# Shaping a nanobody against a Clostridium ArsR/SmtB regulator

A phenylalanine projects from one of the target's helices, with a histidine in the loop just before it, and the starting nanobody gathers around its ring. The target is a metalloregulator ArsR/SmtB family transcription factor from Clostridium, possibly just one domain of it. All structures and binding effects described here are computed, not measured.

Target sequence: MKALSDETRVRILNLLMQSELCVGEMEYLLNINQSNASRHLSTLKNASLITYEKNAQWIFYSINKDILEKHPFIRILIDSELTKLDLYIKDREMLQEYKSSGKSCSDLKECN

Starting nanobody: EVQLVESGGGLVQAGGSLRLSCVASGITISNSLLAWYRQPPGNERDWVATITSDGILYADSVKGRFTVSRDNAKNTLYLQMNSLEPEDTATYYCWDLWENIWGQGTLVTVSS

A model of the two together, with the target as the first chain:
């Protein structure tokens, strides 16, 4: 399986280009379980495409802007893959609605 | 144990052609995201081209002159460089995104 051709990893990158998110938020927004999300995040971190930060009890993931500047084709490739997925518009709309709701990682933990 | 080895560099007159090779070991190139970069003397590495699932992305400076291909049986990525110009003088590198591994590079010198 090609790394950036994996639908779930491209969807994760799409969301993280818009906002920092914890794993629970990605599970919610993408309707995937924790182990699935964690595997993809591990792969993306190993490739240095994302970074993370601890804030209180939560780990927040974000896009690694330095790597996108050093390897400009990555942004082009992500944008190209996203235009082929019907879901990318829906994923961004779900993210916007979620951000408007005022919910946070602590609100979602009870749904795990 | 993952290694990338570039070859095919040399001295060529402007307007000439060269074909570079990147032989991979420890990975299968059909499952990898490989890219060509170049580093002109005294400058930073610049992206040249990447093969994707849908085709090949090229930097604007090389479009129409350079062509990427691969031979899965030989586990080798190629860069065909035509209509070479002195500005193409650089050390050319192969890079694997997921392993974050570079080859040692092959020098291309284009004389006027």
């Amino acid at each position: 399986m090609k790394a950036l051709s994996d639908e779930t990893r491209v969807r994760i990158l799409n969301l993280l280009m818009q906002s920092e998110l914890c794993v629970g938020e990605m599970e919610y927004l993408l309707n995937i379980n924790q182990s699935n999300a964690s595997r993809h995040l591990s792969t993306l971190k190993n490739a240095s495409l994302i970074t993370y930060e601890k804030n209180a009890q939560w780990i927040f993931y974000s896009i690694n802007k330095d790597i996108l500047e050093k390897h400009p084709f990555i942004r082009i490739l992500i944008d190209s893959e996203l235009t082929k997925l019907d879901l990318y518009i829906k994923d961004r709309e779900m993210l916007q609605e979620y951000k408007s709701s005022g919910k946070s990682c602590s609100d979602l933990k009870e749904c795990n | 144990e993952v290694q990338l080895v570039e070859s095919g560099g040399g001295l060529v007159q402007a307007g000439g052609s060269l074909r570079l090779s990147c032989v991979a070991s420890g990975i299968t190139i059909s499952n990898s995201l490989l890219a060509w970069y170049r580093q002109p003397p005294g400058n930073e590495r610049d992206w040249v081209a990447t093969i994707t699932s849908d085709g090949i992305l090229y930097a604007d400076s090389v479009k129409g002159r350079f062509t990427v291909s691969r031979d899965n049986a030989k586990n080798t990525l190629y860069l065909q460089m035509n209509s070479l110009e002195p500005e193409d003088t650089a050390t050319y590198y192969c890079w694997d995104l997921w392993e974050n591994i570079w080859g040692q590079g092959t020098l291309v010198t284009v004389s006027s």

Numbering runs sequentially along each chain and follows no antibody scheme. The phenylalanine is target F73, which initially touches binder L33, A35, Y37, W47, T50 and W95. The histidine, target H71, forms a hydrogen bond with binder Y37. To one side, CDR2 lies against target I76 and L77; to the other, CDR3 reaches target L44, A47 and L49. Each round mutates the running best and is compared with it.

## CDR3 position 98 and its neighbouring loops

What does T50->M + W98->M do, with a methionine in both CDR2 and CDR3? The pair is predicted to be deleterious. In the starting design, binder T50 rests on target F73, while W98 covers target L4, T43, L44, A47 and L49 and makes a backbone hydrogen bond to N46. The variant has no reliable pose. A flexible chain may be a poor substitute for a broad ring, but the two mutations cannot be judged separately.

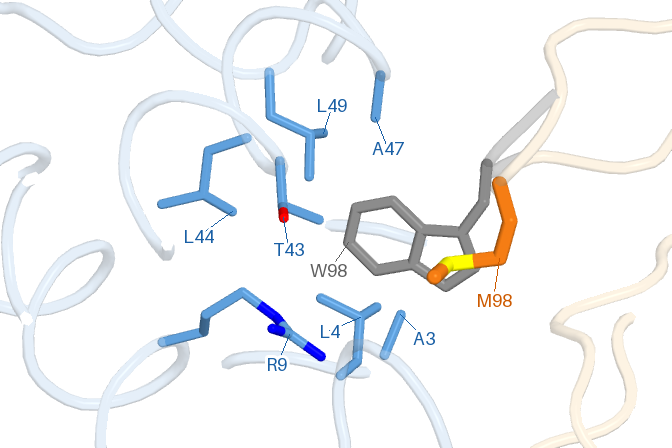
W98->M laid onto the earlier pose near target L4, L44, A47 and L49, with the old side chain gray, the new one orange and target residues blue. Throughout, dashed lines are the polar contacts of just the one model drawn; the text counts only contacts that most of the models share.

How does W98->T fare alone? Predicted affinity falls, and the model cannot place the nanobody with confidence. Threonine is short and partly polar, so it probably leaves bare much of the largely hydrophobic patch that tryptophan covers.

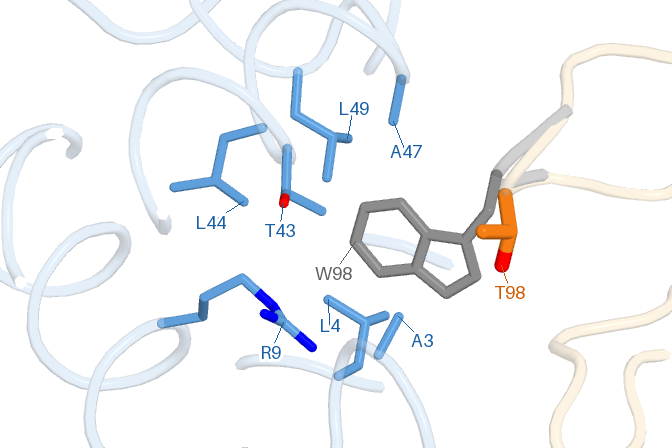
W98->T superimposed on the earlier pose, beside target T43, L44, A47 and L49.

And W98->V, at the same position? This variant is also less likely to bind, by the model, and its pose is uncertain. Valine has roughly the shape of threonine with a methyl in place of the hydroxyl. Removing the polar group is not enough, which suggests that size or shape matters around target L44 and L49.

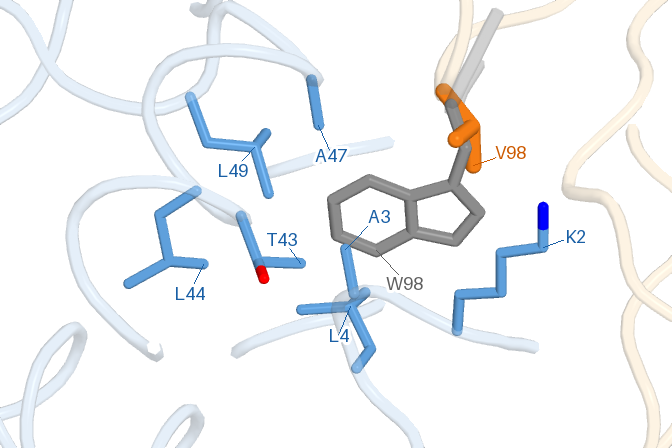
W98->V with target L4, T43, L44, A47 and L49.

What follows from L33->N + W98->F, in CDR1 and CDR3? Predicted affinity drops. Binder L33 ordinarily lies against target F73 and L77, and asparagine brings a polar amide to that greasy surface, while position 98 receives a smaller ring. With no dependable pose and two mutations at once, this round alone cannot assign the loss.

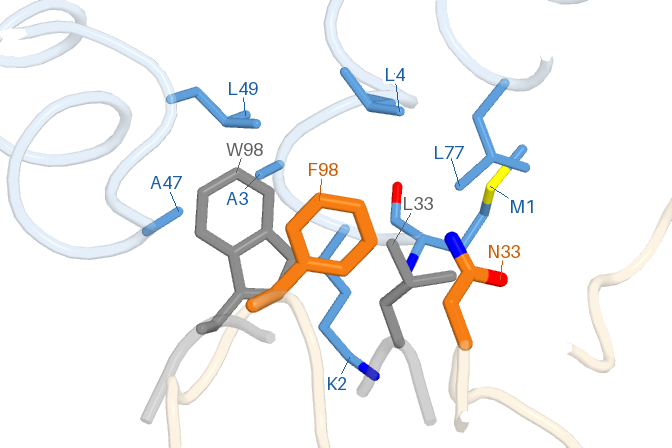
L33->N + W98->F, shown with target L4, A47, L49 and L77.

What is the effect of T52->K + D54->S, both in CDR2? The combination is predicted to be deleterious, so the starting design remains the running best. Binder T52 touches target L77, and D54 forms a salt bridge with target K84. The mutations remove that acid and add a positive charge nearby. Either could matter, but the model settles on no clear pose to tell them apart.

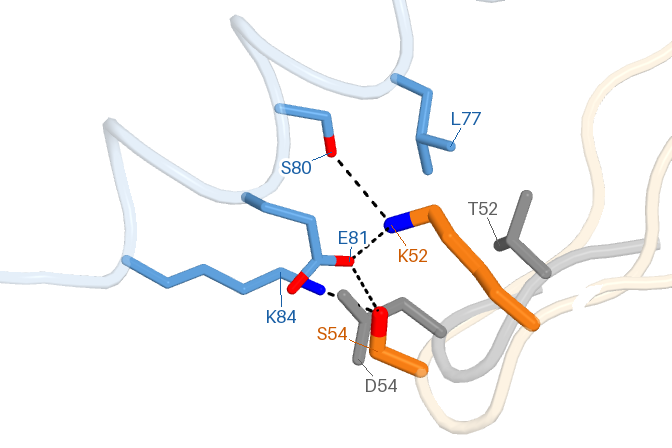
T52->K + D54->S near target L77, S80, E81 and K84.

What happens with W98->F by itself? Predicted affinity rises sharply, and this variant becomes the running best. Binder F98 keeps target L44 and L49 and now meets R9, giving up the tryptophan's contacts with L4, T43, N46 and A47. Elsewhere, binder D54 reaches target Y88 and binder A35 leaves F73. The smaller ring probably seats better between the leucines and the arginine, letting the whole nanobody adjust.

This also clarifies the earlier L33->N + W98->F, which differs from this design only at position 33. With F98 present, asparagine there is predicted to be harmful, plausibly because target F73 needs a nonpolar neighbour.

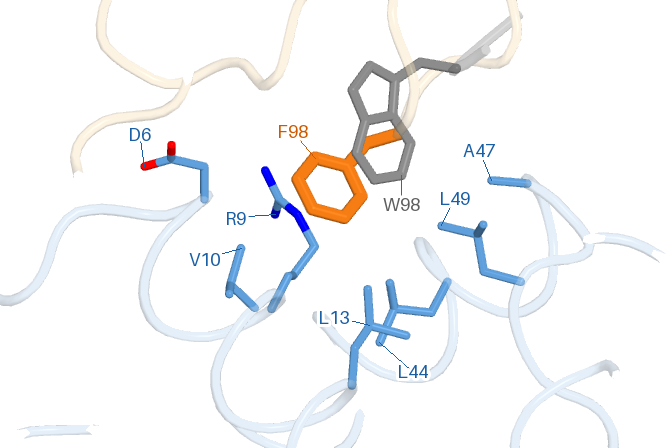
W98->F among target R9, V10, L13, L44 and L49.

## CDR2 position 55

What comes of G55->I in CDR2? It is predicted to be beneficial and joins F98 in the running best. The glycine has no steady contact with the target, whereas isoleucine lies against target L77, E81 and L85. It likely buries the two leucines and the aliphatic stem of the glutamate. Farther away, binder N31 gains a backbone-to-backbone hydrogen bond with target D6, and binder L97 loses touch with target I74.

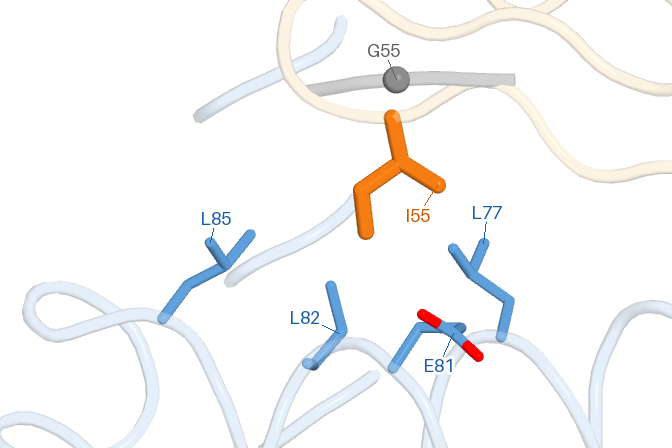
G55->I alongside target L77, E81, L82 and L85.

## CDR3 positions 95 and 97, with CDR1 position 32

How does the design respond to L97->K in CDR3? By the model, it is far less likely to bind, and no trustworthy pose emerges. Binder L97 sits against target L49, with F73 and I74 nearby. Lysine would bring a charge into these hydrophobic surroundings, where the cost of shedding its water is probably not repaid.

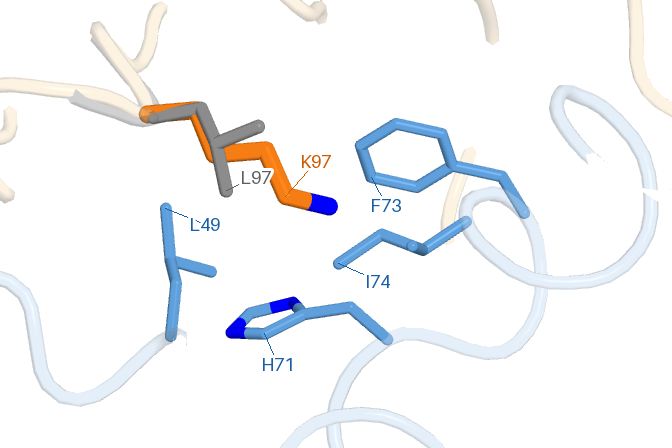
L97->K placed on the earlier pose, near target L49, H71, F73 and I74.

What about S32->N + W95->Y, in CDR1 and CDR3? Predicted affinity rises, and both mutations are carried forward. Binder S32 only grazes target D6, and N32 grazes D6 and R9. At position 95, tryptophan lies against target H71 and F73; tyrosine lets go of F73 but stays on H71 and adds a hydrogen bond to it. Binder L97 also picks up H71 and F73, and binder W47 reaches target I76.

Tyrosine suits a histidine because it offers both a ring and a hydroxyl. That is a plausible source of the gain, but neither mutation is tested alone.

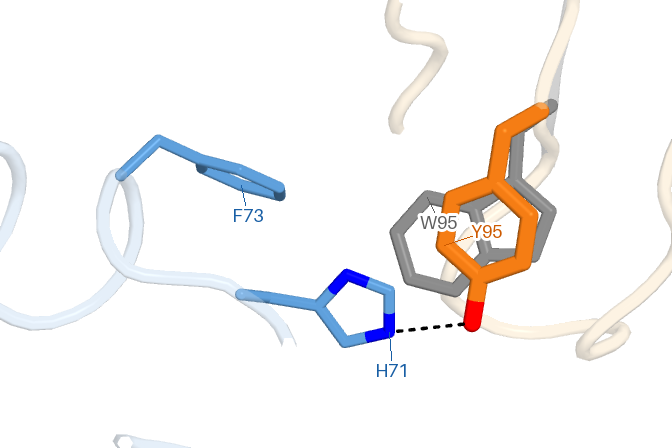
W95->Y next to target H71 and F73.

Where does L97->V take the design? Predicted affinity falls. In the running best, binder L97 touches target L49, H71, F73 and I74, while valine retains only L49 and F73. The binder also loses the contacts of Y37 with F73 and W102 with H71, along with the hydrogen bond from D54 to Y88. New contacts of binder T52 with L77 and L57 with I76 do not compensate. Valine seems too short to fill the space.

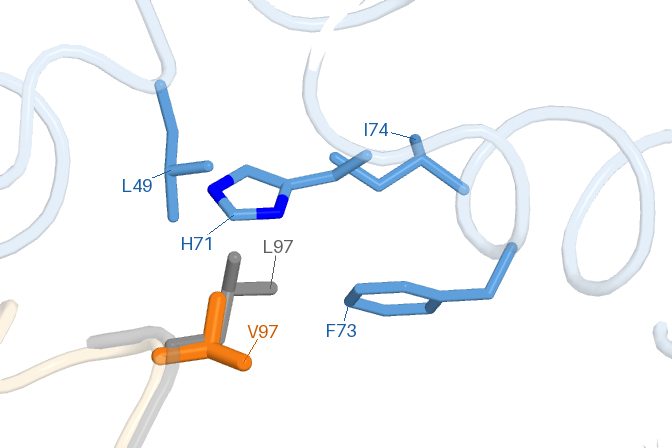
L97->V facing target L49, H71, F73 and I74.

What does L97->M do in the same place? It too is predicted to be deleterious, and leucine stays. Methionine reaches target L49, F73 and I74 but misses H71. Taken with lysine and valine, this suggests that the position needs both leucine's nonpolar character and its particular branched shape.

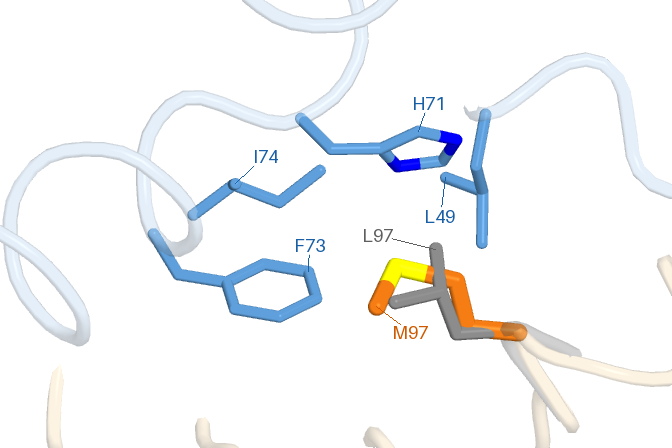
L97->M with target L49, H71, F73 and I74 around it.

## CDR1 positions 30 and 31

What is the effect of N31->D in CDR1? The mutation is predicted to be neutral and is not kept. Binder N31 holds target D6 through a hydrogen bond between backbones, which aspartate preserves while adding a contact with target S5. A bond made by the main chain can survive a change of side chain, which may explain the indifference.

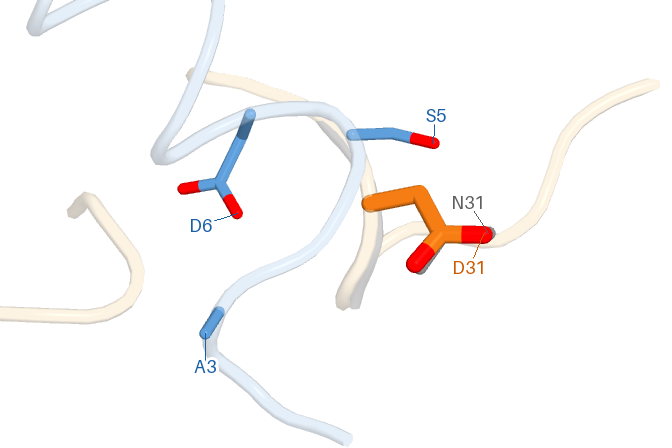
N31->D beside target A3, S5 and D6.

How about S30->G, one position earlier? Predicted affinity hardly moves, and the running best keeps serine. Binder S30 merely brushes target D6, and glycine brushes L4 and D6. The contact of binder W102 with target H71 disappears without evident cost. Position 30 appears too peripheral for its side chain to contribute much.

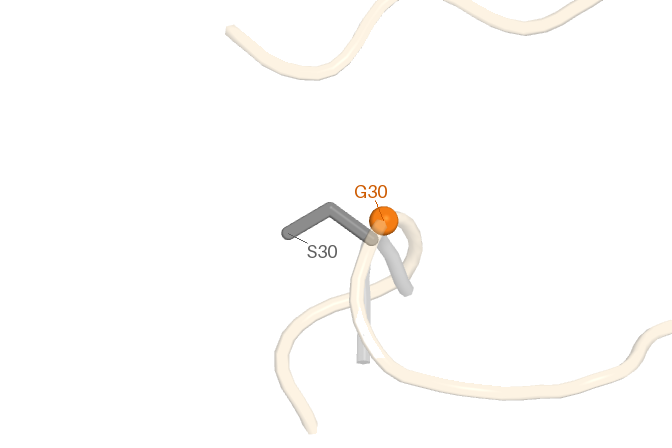
S30->G, with no target residue near enough to be drawn.

## The CDR3 ring and the CDR2 edge

What does F98->Y do in CDR3? Predicted affinity falls steeply. In the running best, binder F98 nestles against target D6, R9, L44 and L49, whereas the tyrosine variant has no convincing pose. The only difference is a hydroxyl at the tip of the ring. It may lack room or a hydrogen-bonding partner, though an uncertain structure cannot show which.

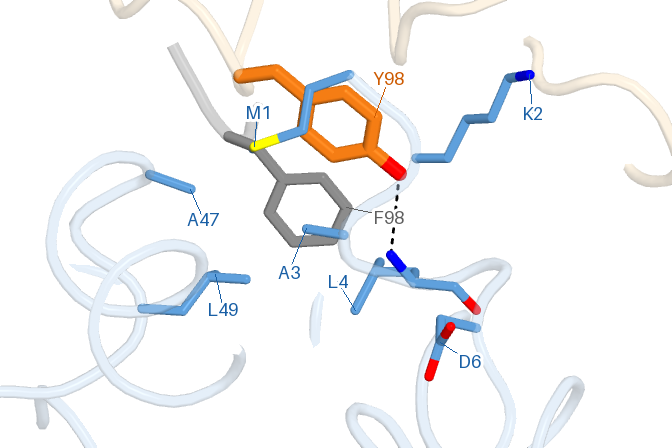
F98->Y shown with target L4, D6, A47 and L49.

How does T52->V fare in CDR2? It is predicted to be neutral, so threonine remains. Binder T52 now only skims target D6. Valine instead rests on target L77, and binder L57 gains I76, but the hydrogen bonds from binder N31 and S53 to D6 and from D54 to Y88 are lost. Added nonpolar contact may roughly balance the lost polar bonds.

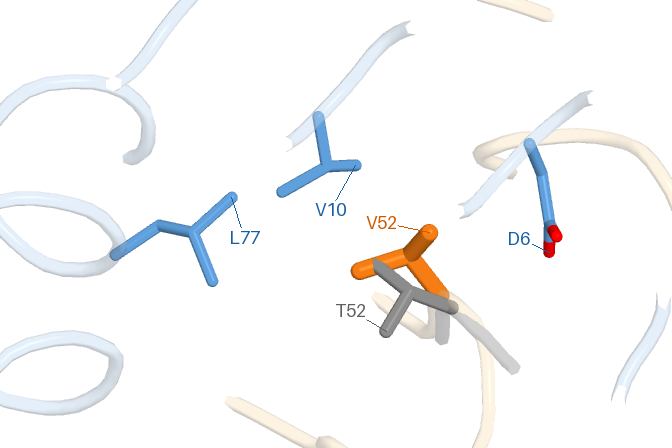
T52->V near target D6, V10 and L77.

What happens on reversing a CDR2 charge with D54->R? The variant is about as likely to bind, by the model, and is not adopted. Binder D54 forms a hydrogen bond with target Y88 but lies close to the like-charged E7. Arginine makes a salt bridge with E7 and leans on Y88 without that hydrogen bond, while binder W102 loses H71. The better charge match brings no net gain, perhaps because water screens charges at this edge.

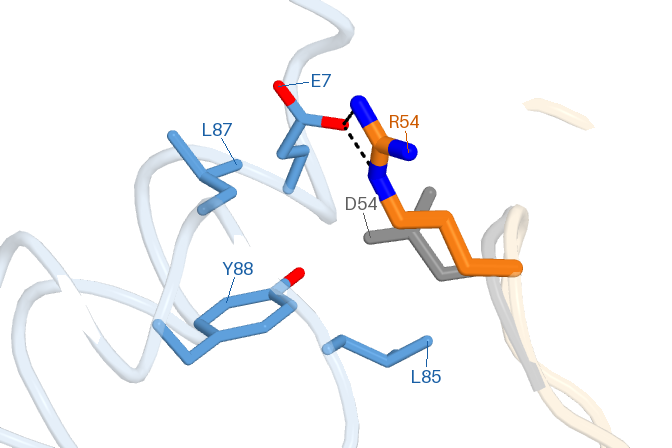
D54->R with target E7, L85, L87 and Y88.

What results from F98->V in CDR3? It is predicted to be strongly deleterious. Where phenylalanine presses on target D6, R9, L44 and L49, valine makes only glancing contact with R9, T43 and A47. The binder also loses the contacts of L33 with F73, W47 with I76 and N100 with A47, although L57 gains I76. The ring seems both to fill its own site and to steady the rest of the interface.

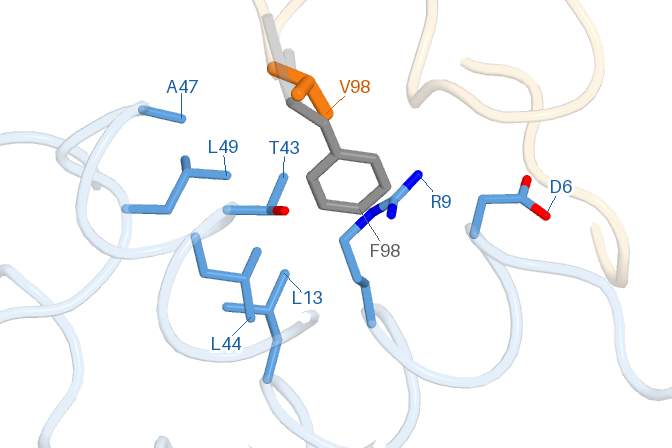
F98->V amid target R9, T43, L44, A47 and L49.

## What the target wants

The best design overall carries S32->N + G55->I + W95->Y + W98->F. Its predicted affinity is far above that of the starting nanobody, and its interface is modelled with confidence.

Final nanobody: EVQLVESGGGLVQAGGSLRLSCVASGITISNNLLAWYRQPPGNERDWVATITSDIILYADSVKGRFTVSRDNAKNTLYLQMNSLEPEDTATYYCYDLFENIWGQGTLVTVSS

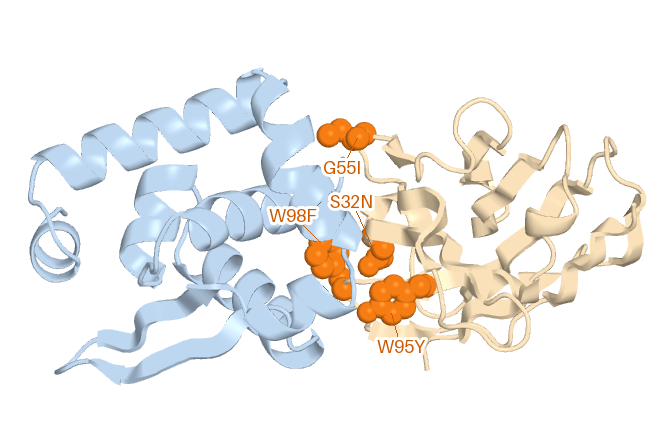
The final complex, with the target pale blue, the binder pale orange and the side chains that differ from the start as orange spheres.

The predictions favor a hydrophobic core anchored by CDR3. Binder position 98 wants phenylalanine against target R9, L44 and L49, and position 97 wants leucine between target L49, H71, F73 and I74. Binder L33, Y37, W47 and T50 surround target F73, and tyrosines at 37 and 95 form hydrogen bonds with H71, although Y95 is supported only together with N32. In CDR2, isoleucine at 55 extends the nonpolar contact across target L77 and L85.

The rim is more forgiving: the single mutations tried at binder positions 30, 31, 52 and 54 leave predicted affinity about level, even when they add a salt bridge. The model's warnings fall mainly on the core, where they argue against a small side chain, tryptophan or tyrosine at 98, a charged, shorter or unbranched side chain at 97, and a polar amide at 33.